User: What surface does this nanobody cover on its target, the poly(3-hydroxybutyrate) depolymerase from Aeromonas?

Target: MFLYEPRSSGSLSTIQISRQHQLGLAGARLAAEAIAADLASNYQLDMEWSEAHLLEFKGSGVEGSLTLGESQLELEVNLGLFLLPLRSTLEQEILDYMAHRIPCPAG

Starting nanobody: QVQLVETGGGLVQAGGSLRLSCAASGNISIIFYMGWYRQAPGKQRELVAAINSLGITEYADSVQGRFTISRDNAKNAVYLQMNSLTPEDTAVYFCNARAYVRGPFGGFEEYWGQGTQVTVSS

Co-folded model of the target and the binder:
Amino acid sequence: MFLYEPRSSGSLSTIQISRQHQLGLAGARLAAEAIAADLASNYQLDMEWSEAHLLEFKGSGVEGSLTLGESQLELEVNLGLFLLPLRSTLEQEILDYMAHRIPCPAG
Amino acid sequence: QVQLVETGGGLVQAGGSLRLSCAASGNISIIFYMGWYRQAPGKQRELVAAINSLGITEYADSVQGRFTISRDNAKNAVYLQMNSLTPEDTAVYFCNARAYVRGPFGGFEEYWGQGTQVTVSS
């Protein structure tokens, strides 16, 4: 089962994804570390843990954060104006990527 | 792969005009950003003007009001109309394109033309 909770208030420049998991907080941290390493190299993003469970990232016309919980992840990505044409493509790529790295507990 | 072909550079008198053209050719990449950068001798390459596929533009302060960028999305081409040229506009002008390539070996890709010389005489 794949749970997804959009948090957008209608902004075209913001991608908000909420995803459930069964990893627990420590497992989510390990998954986030692996994801951060891949994204930093593929998208040239600067990554920083600003709190134990809050990963912030910036670069290549995007900025955002990933918030870790015991059973869910909350991702926010803010796009610069020049990346707006890619919003839907990037949202789908992120959803696909997270599905491969953090399997949904449905079915 | 995307290839960029620039045309329209040359020598012009101060106060004159030139129109640069750049066309992208190649495969199925989604080109979402095209623009012009310039590099004068001894200086770093700097943005002149850029436009995305939605028509959102950006200009360097030094060219605002004198230069106009436009884009033909169907041809993946970008144009720079340069008016009221001064000797300080003398530089090699480079076409730039940014694309997003889907798939596991994809991501953001950036392409540059070979550059075209613009020389503005006093």
């Amino acid at each position: 089962m794949f749970l997804y909770e959009p948090r957008s208030s209608g902004s075209l420049s913001t991608i908000q994804i909420s995803r459930q998991h069964q990893l627990g907080l420590a497992g989510a941290r390990l998954a986030a570390e692996a994801i951060a390493a891949d994204l930093a190299s593929n998208y040239q993003l600067d990554m920083e843990w600003s709190e134990a469970h809050l990963l912030e990232f910036k670069g290549s016309g995007v900025e955002g954060s990933l918030t870790l919980g015991e059973s869910q992840l909350e991702l926010e990505v803010n796009l610069g104006l020049f990346l707006l044409p890619l919003r839907s493509t990037l949202e789908q790529e992120i959803l696909d990527y997270m599905a491969h790295r953090i399997p949904c507990p449905a079915g | 792969q995307v290839q960029l072909v620039e045309t329209g550079g040359g020598l012009v008198q101060a106060g004159g005009s030139l129109r640069l053209s750049c066309a992208a050719s190649g495969n199925i990449s989604i080109i979402f950003y095209m623009g012009w950068y310039r590099q004068a001798p001894g200086k770093q390459r700097e943005l002149v003007a850029a436009i995305n596929s939605l028509g959102i533009t950006e200009y360097a302060d030094s060219v605002q009001g004198r230069f106009t960028i436009s884009r033909d999305n169907a041809k993946n081409a970008v144009y720079l109309q340069m008016n009221s040229l001064t000797p300080e506009d003398t530089a090699v002008y480079f076409c730039n394109a940014r694309a997003y390539v889907r798939g596991p070996f994809g991501g953001f890709e950036e392409y540059w033309g070979q550059g075209t010389q613009v020389t503005v005489s006093s």

Model: It covers a helical, largely hydrophobic patch. The binder's CDR1 and CDR2 loops gather around the target's Leu81, Phe82, Leu83, Leu84, Pro85 and Leu86, while CDR3 extends over the target's Tyr43, Thr89, Leu90 and Glu93. Numbering is sequential along each chain and follows no antibody scheme. All structures and outcomes here reflect how a prediction model sees the interface, and none is measured.

User: What does A50L+I51R do in CDR2?

Model: This design is expected to be a much weaker binder than the reference, meaning the best design so far, currently the starting one. Binder Ala50 rests against target Phe82, which Ile51 only grazes. Larger side chains may crowd that ring or disturb the loop, but the variant has no reliable placement to inspect.

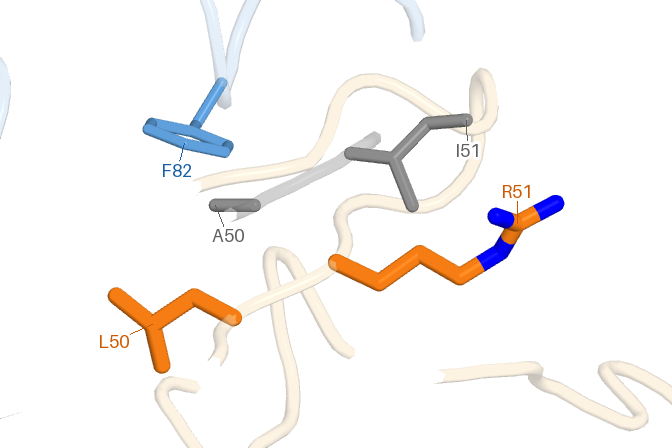
A50L+I51R near target Phe82, with old side chains gray, new ones orange and target residues blue. These views use one predicted model apiece and draw its polar contacts as dashes; the text counts only contacts that most of the models share.

User: How about N52A+R102S, in CDR2 and CDR3?

Model: A much weaker binder is expected, with no dependable pose. In the reference, Asn52 hydrogen-bonds to the backbone of target Leu81 and lies against Phe82 and Pro85, while the binder's Arg102 forms a salt bridge with target Glu93. Alanine lacks the amide and serine the charge, so either loss could matter.

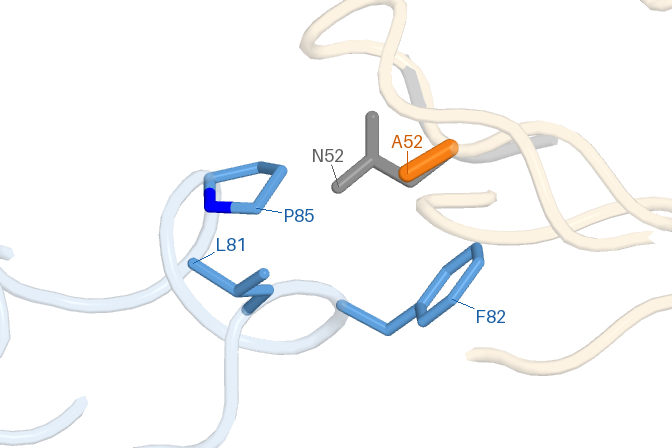
N52A laid onto the reference pose, with target Leu81, Phe82 and Pro85.

User: And N52L+E58W, both in CDR2?

Model: It is expected to bind far more weakly, and its position is uncertain. Both original residues touch target Phe82. Leucine is about the size of asparagine but cannot make its side-chain hydrogen bond, and tryptophan may be too bulky for the space the binder's Glu58 occupies.

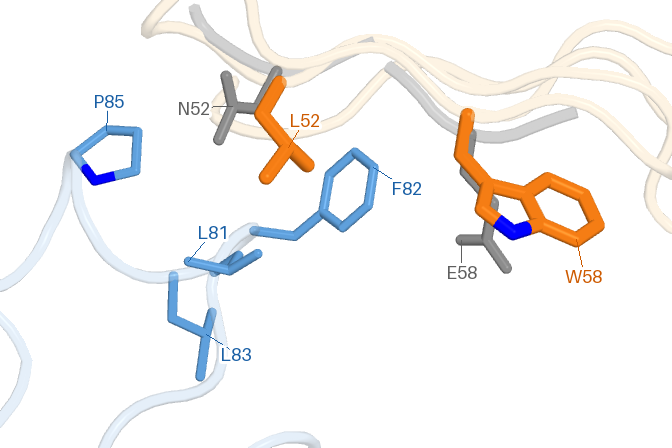
N52L+E58W overlaid on the reference pose, beside target Leu81, Phe82, Leu83 and Pro85.

User: What happens with S53K+F108Y, in CDR2 and CDR3?

Model: The prediction is a much weaker binder that finds no settled position. Binder Ser53 just brushes target Pro85, whereas binder Phe108 sits among the target's Tyr43, Leu83 and Leu86. A hydroxyl could be costly in those greasy surroundings, though its effect cannot be separated from the lysine's.

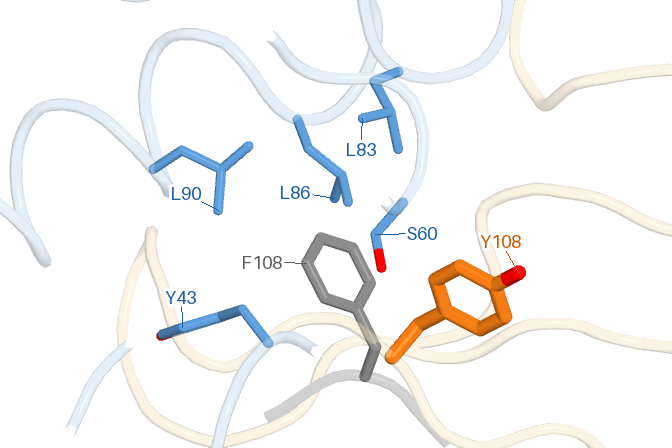
F108Y placed on the reference pose, among target Tyr43, Leu83 and Leu86.

User: How does Y33G+S53I fare, in CDR1 and CDR2?

Model: Binding is expected to be far weaker. The binder's Tyr33 leans on target Phe82, and glycine removes that ring while making the backbone more flexible. Isoleucine adds branched bulk near target Pro85. Either might unseat the nanobody, for which no trustworthy arrangement emerges.

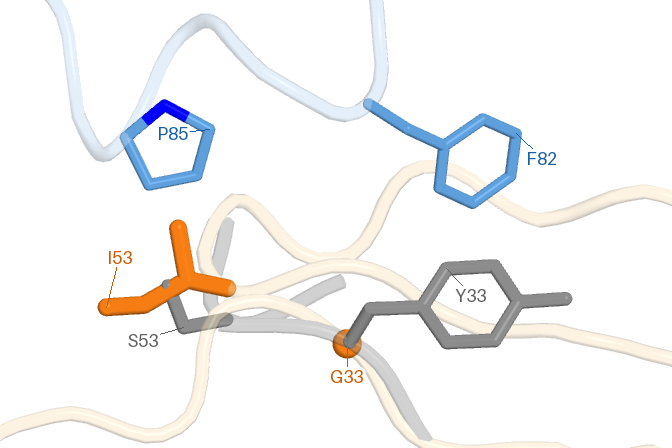
Y33G+S53I laid onto the reference pose, with target Phe82 and Pro85.

User: What about Y33F+N52Y?

Model: This too is expected to be a much weaker binder, without a clear pose. Phenylalanine preserves a ring that could meet target Phe82. Tyrosine at binder position 52 is the more drastic substitution, since it probably cannot reproduce the compact amide's bond to the target backbone.

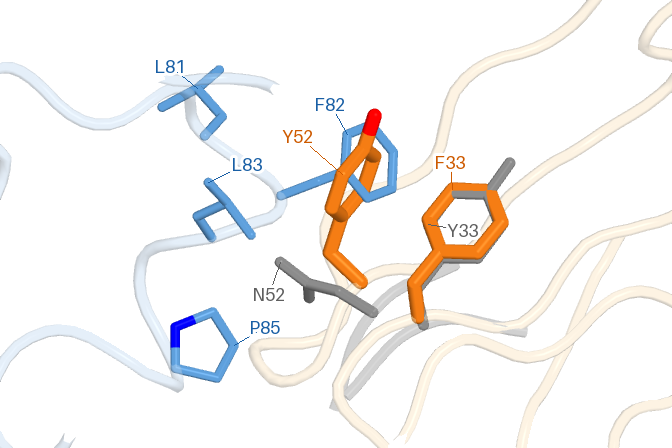
Y33F+N52Y on the reference pose, beside target Leu81, Phe82, Leu83 and Pro85.

User: What comes of N52W+F108H?

Model: Much weaker binding is predicted, and the new contacts are unknown. Tryptophan puts a large double ring where binder Asn52 fits against target Phe82 and Pro85. Histidine offers target Leu83 and Leu86 a smaller, more polar partner than phenylalanine. Both are plausible mismatches.

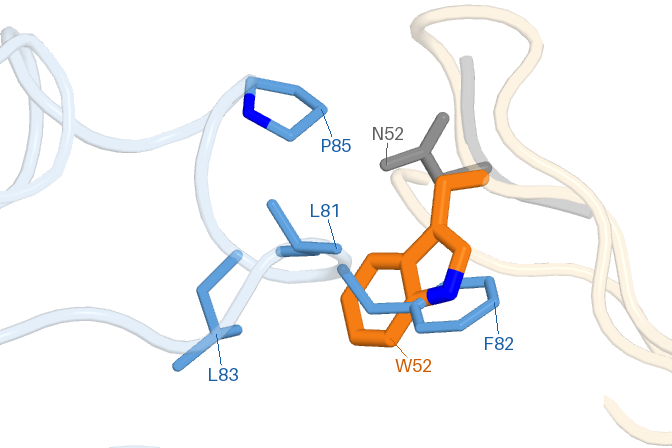
N52W overlaid on the reference pose, near target Leu81, Phe82 and Pro85.

User: And F32L+F108W, in CDR1 and CDR3?

Model: The design is expected to be a far weaker binder and cannot be placed with confidence. Both of these binder phenylalanines contact target Leu83 and Leu86. Their replacements are still hydrophobic, which suggests that shape matters here as well as greasiness.

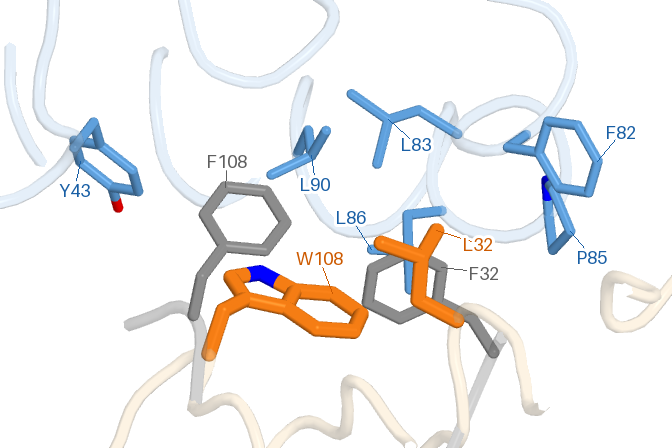
F32L+F108W on the reference pose, around target Tyr43, Leu83 and Leu86.

User: What does F32R+A50S give?

Model: It gives what is expected to be a much weaker binder, with no convincing pose. Arginine would bring a charge to target Leu83 and Leu86, and serine a hydroxyl to Phe82. Those nonpolar side chains probably offer little compensation for the water that polar groups must shed.

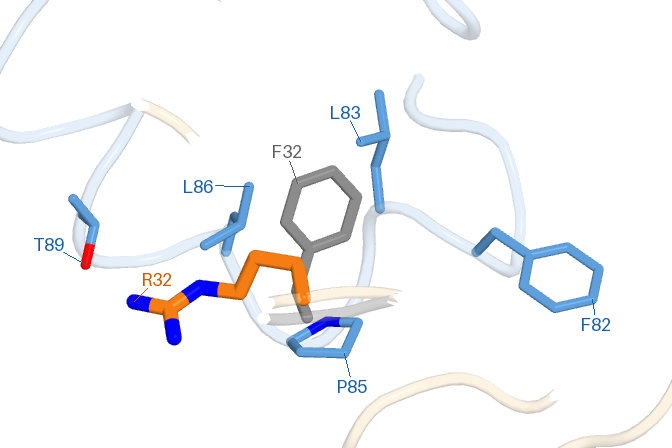
F32R laid onto the reference pose, near target Leu83, Pro85 and Leu86.

User: How about F32Y+L54T, in CDR1 and CDR2?

Model: It is expected to be a comparable binder, so the reference stays. Binder Tyr32 keeps the ring's contacts with target Leu83 and Leu86. Binder Leu54 covers target Leu84 and Pro85, but the shorter threonine reaches only Pro85. Meanwhile, binder Phe108 trades target Leu86 for Ser60. The substitutions may each be harmless, or they may offset one another.

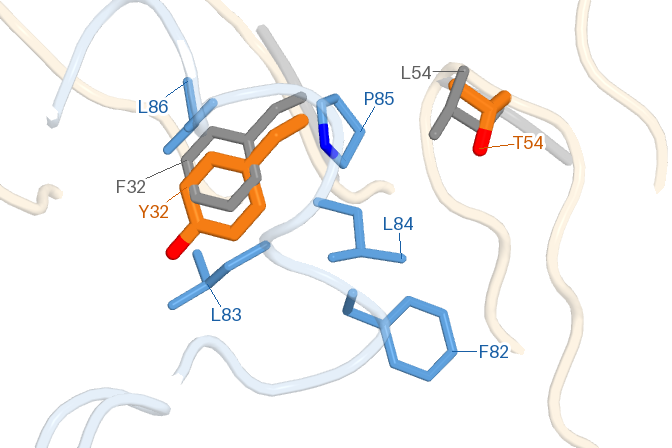
F32Y+L54T beside target Leu83, Leu84, Pro85 and Leu86.

User: What happens with Y100W+R102F, both in CDR3?

Model: Expect a much weaker binder, whose placement is unresolved. The reference's Tyr100 hydrogen-bonds to target Tyr43 and nestles among Tyr43, Leu86, Thr89, Leu90 and Glu93. Tryptophan lacks the hydroxyl and may not fit there, while phenylalanine cannot replace the salt bridge from binder Arg102 to target Glu93.

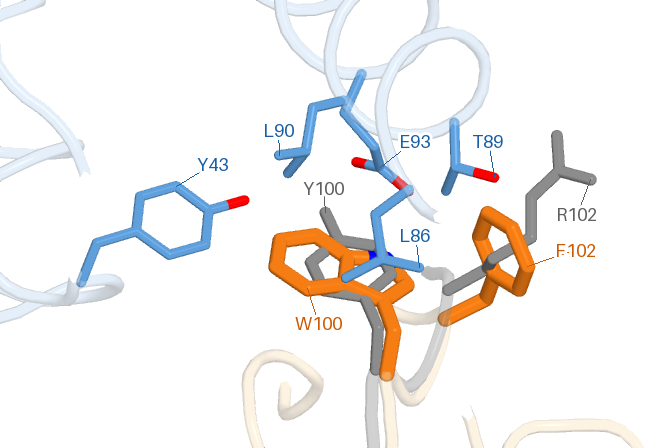
Y100W+R102F with target Tyr43, Leu86, Thr89, Leu90 and Glu93.

User: And S53F+Y100S?

Model: Predicted binding is far weaker, with no firm pose. Serine would leave most of the space filled by binder Tyr100 empty, plausibly uncovering target Leu86 and Leu90. The added ring near target Pro85 may contribute as well.

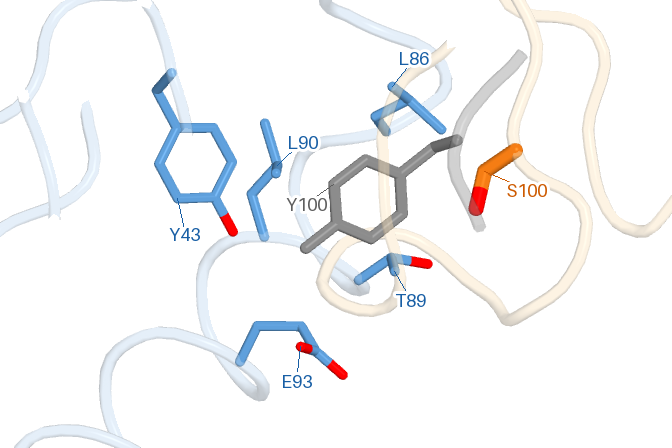
Y100S placed on the reference pose, among target Tyr43, Leu86, Leu90 and Glu93.

User: How does F32L+Y100I compare?

Model: It is expected to be a much weaker binder than the reference. Both original rings touch target Leu86, and both give way to smaller, branched side chains. These may not match the broad, flat aromatic surfaces, although the modelled complex is too uncertain to show it.

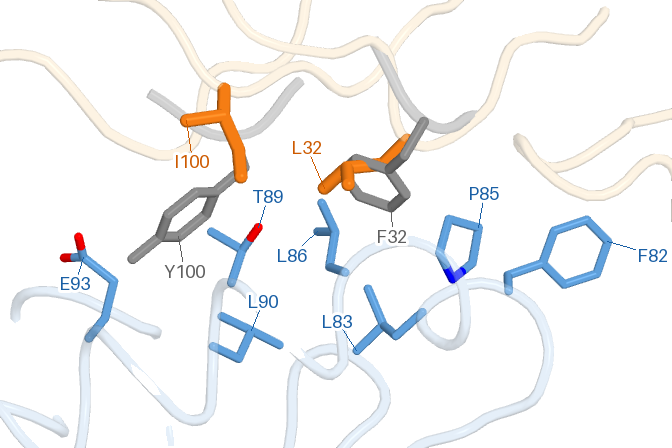
F32L+Y100I overlaid on the reference pose, near target Leu83, Leu86, Thr89 and Leu90.

User: What about F32Y+G107R, in CDR1 and CDR3?

Model: This design is expected to be a stronger binder, and it becomes the reference. Binder Tyr32 holds on to target Leu83 and Leu86 and adds Pro85, against which binder Ser53 now settles too. Position 107 makes no consistent target contact as either glycine or arginine. Closer packing around the target's proline may help, but F32Y brings no net gain when paired with L54T, so an indirect effect of arginine on CDR3 remains possible.

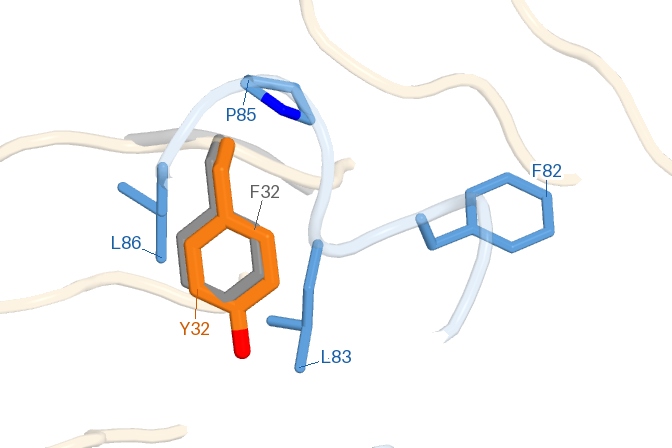
F32Y with target Phe82, Leu83, Pro85 and Leu86.

User: From that reference, what does S53R+Y100F do?

Model: A weaker binder is expected, so neither substitution is kept. Binder Arg53 touches target Pro85 as serine does. Binder Phe100 retains the packing on target Leu86, Thr89, Leu90 and Glu93, but loses the hydrogen bond that tyrosine makes to Glu93 in this reference. That loss may be the cost. Elsewhere, binder Arg102 gains a salt bridge to target Asp96 and binder Phe105 meets target Tyr43, without rescuing the design.

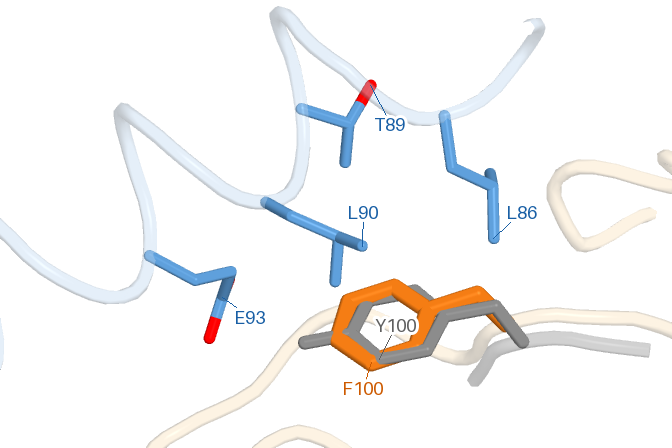
Y100F beside target Leu86, Thr89, Leu90 and Glu93.

User: And R102P+F105L, both in CDR3?

Model: The pair is expected to make a stronger binder, and both substitutions carry forward into a new reference. Binder Phe105 touches target Asn42 and Tyr97, whereas leucine also reaches Asp38, Leu39 and Tyr43, suggesting a better fit against the helices. Binder Arg102 lies along target Thr89 and Glu93, while proline only skims Glu93 and may instead stiffen the loop.

Nearby, the binder's Gly103 backbone gains a hydrogen bond to target Glu93. Target Tyr43 regains packing and a hydrogen bond with binder Tyr100, and loses its bond to the binder's Gly106 backbone. Neither substitution can be credited alone.

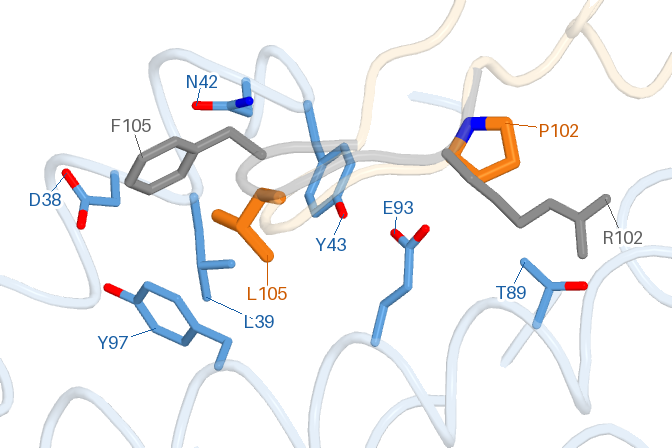
R102P+F105L with target Asp38, Leu39, Asn42, Tyr43, Glu93 and Tyr97.

User: How does L54A+G103S fare, in CDR2 and CDR3?

Model: It is expected to bind much more weakly, leaving the reference unchanged. Unlike leucine, binder Ala54 misses target Leu84 and hardly reaches Pro85. Binder Ser103 keeps the backbone bond to target Glu93. The binder also loses Tyr32's packing on target Pro85 and Tyr100's on target Tyr43, which bonds to binder Gly106 again. Reduced hydrophobic cover is a plausible cause, though serine could also strain the loop.

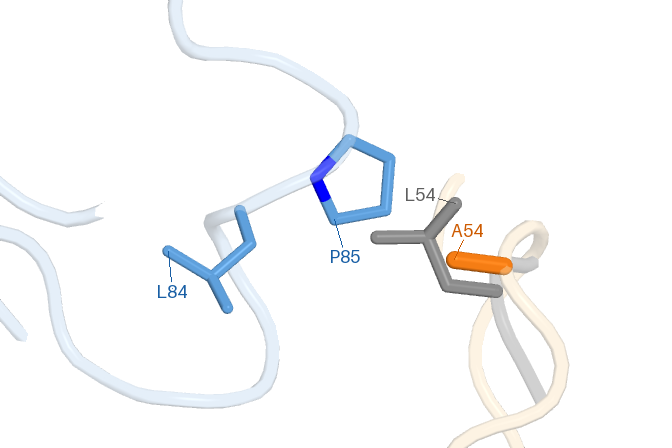
L54A next to target Leu84 and Pro85.

User: What comes of Y32D+L54R?

Model: A far weaker binder is predicted, with no reliable pose, and the reference stands. The binder's Tyr32 and Leu54 together cover target Leu83 through Leu86. Aspartate and arginine would set charges against that nonpolar stretch, which probably suits neither.

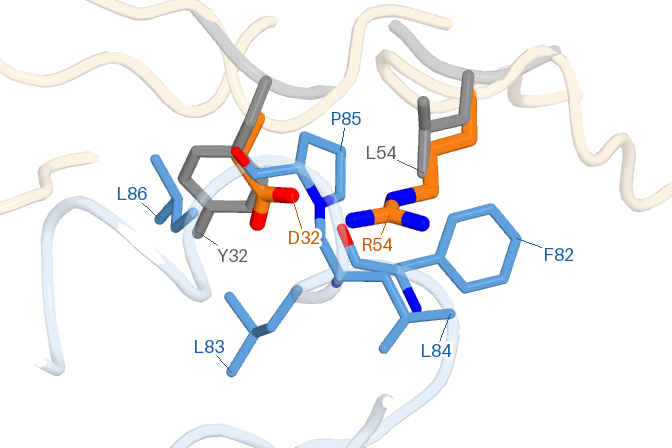
Y32D+L54R laid onto the reference pose, along target Phe82 through Leu86.

User: What about T57I+L105I, in CDR2 and CDR3?

Model: This is expected to be a weaker binder, and it is not kept. Binder position 57 only grazes target Phe82 either way. Binder Ile105 retains target Asn42 but loses Asp38, Leu39, Tyr43 and Tyr97, perhaps because isoleucine branches closer to the backbone than leucine. Binder Tyr100 also lets go of target Tyr43, and the binder's Gly106 backbone switches its hydrogen bond from target Asn42 to Tyr43. The contacts point toward position 105, though no design isolates it.

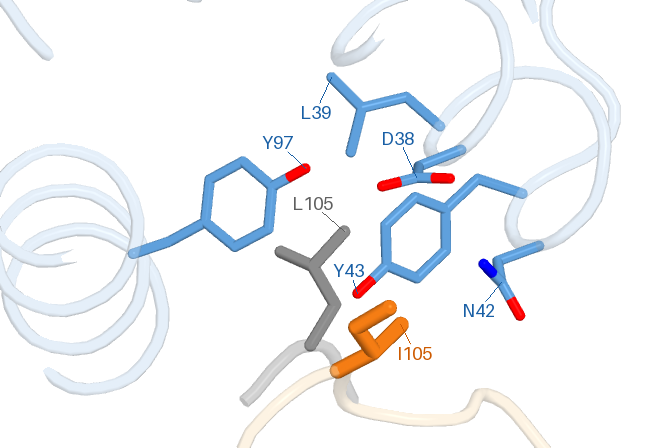
L105I with target Asp38, Leu39, Asn42, Tyr43 and Tyr97.

User: Which design is best overall?

Model: The one carrying F32Y+R102P+F105L+G107R. It is expected to be a much stronger binder than the starting nanobody, and its interface is predicted with moderate confidence.

Final nanobody: QVQLVETGGGLVQAGGSLRLSCAASGNISIIYYMGWYRQAPGKQRELVAAINSLGITEYADSVQGRFTISRDNAKNAVYLQMNSLTPEDTAVYFCNARAYVPGPLGRFEEYWGQGTQVTVSS

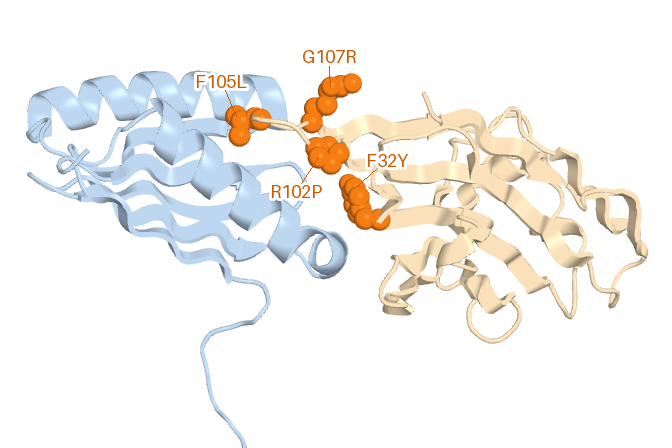
The final complex, with the target pale blue, the binder pale orange and side chains that differ from the start as orange spheres.

User: So what does this target want from a binder?

Model: The predictions favor close, mostly nonpolar cover of target Leu81 through Leu86. On the binder, that means aromatic rings at 32, 33 and 108, aliphatic side chains such as Ile30, Leu54 and Ile56, and the compact Asn52 bonding to the target backbone. Threonine at 54 appears tolerable alongside Tyr32.

In CDR3 they favor Tyr100, which packs broadly and hydrogen-bonds to target Tyr43 and Glu93, and Leu105, accompanied by Pro102, fitting against target Leu39, Tyr43 and Tyr97. The binder's Gly103 and Gly106 supply backbone bonds to target Glu93, so a salt bridge there seems dispensable.

They disfavor designs that put charge against the leucine-rich stretch, remove the ring at binder position 32 or 33, cut Leu54 to alanine, swap Leu105 for isoleucine, or replace Ala50, Asn52, Tyr100 or Phe108. Because every substitution comes paired with another, these preferences for individual positions remain inferences.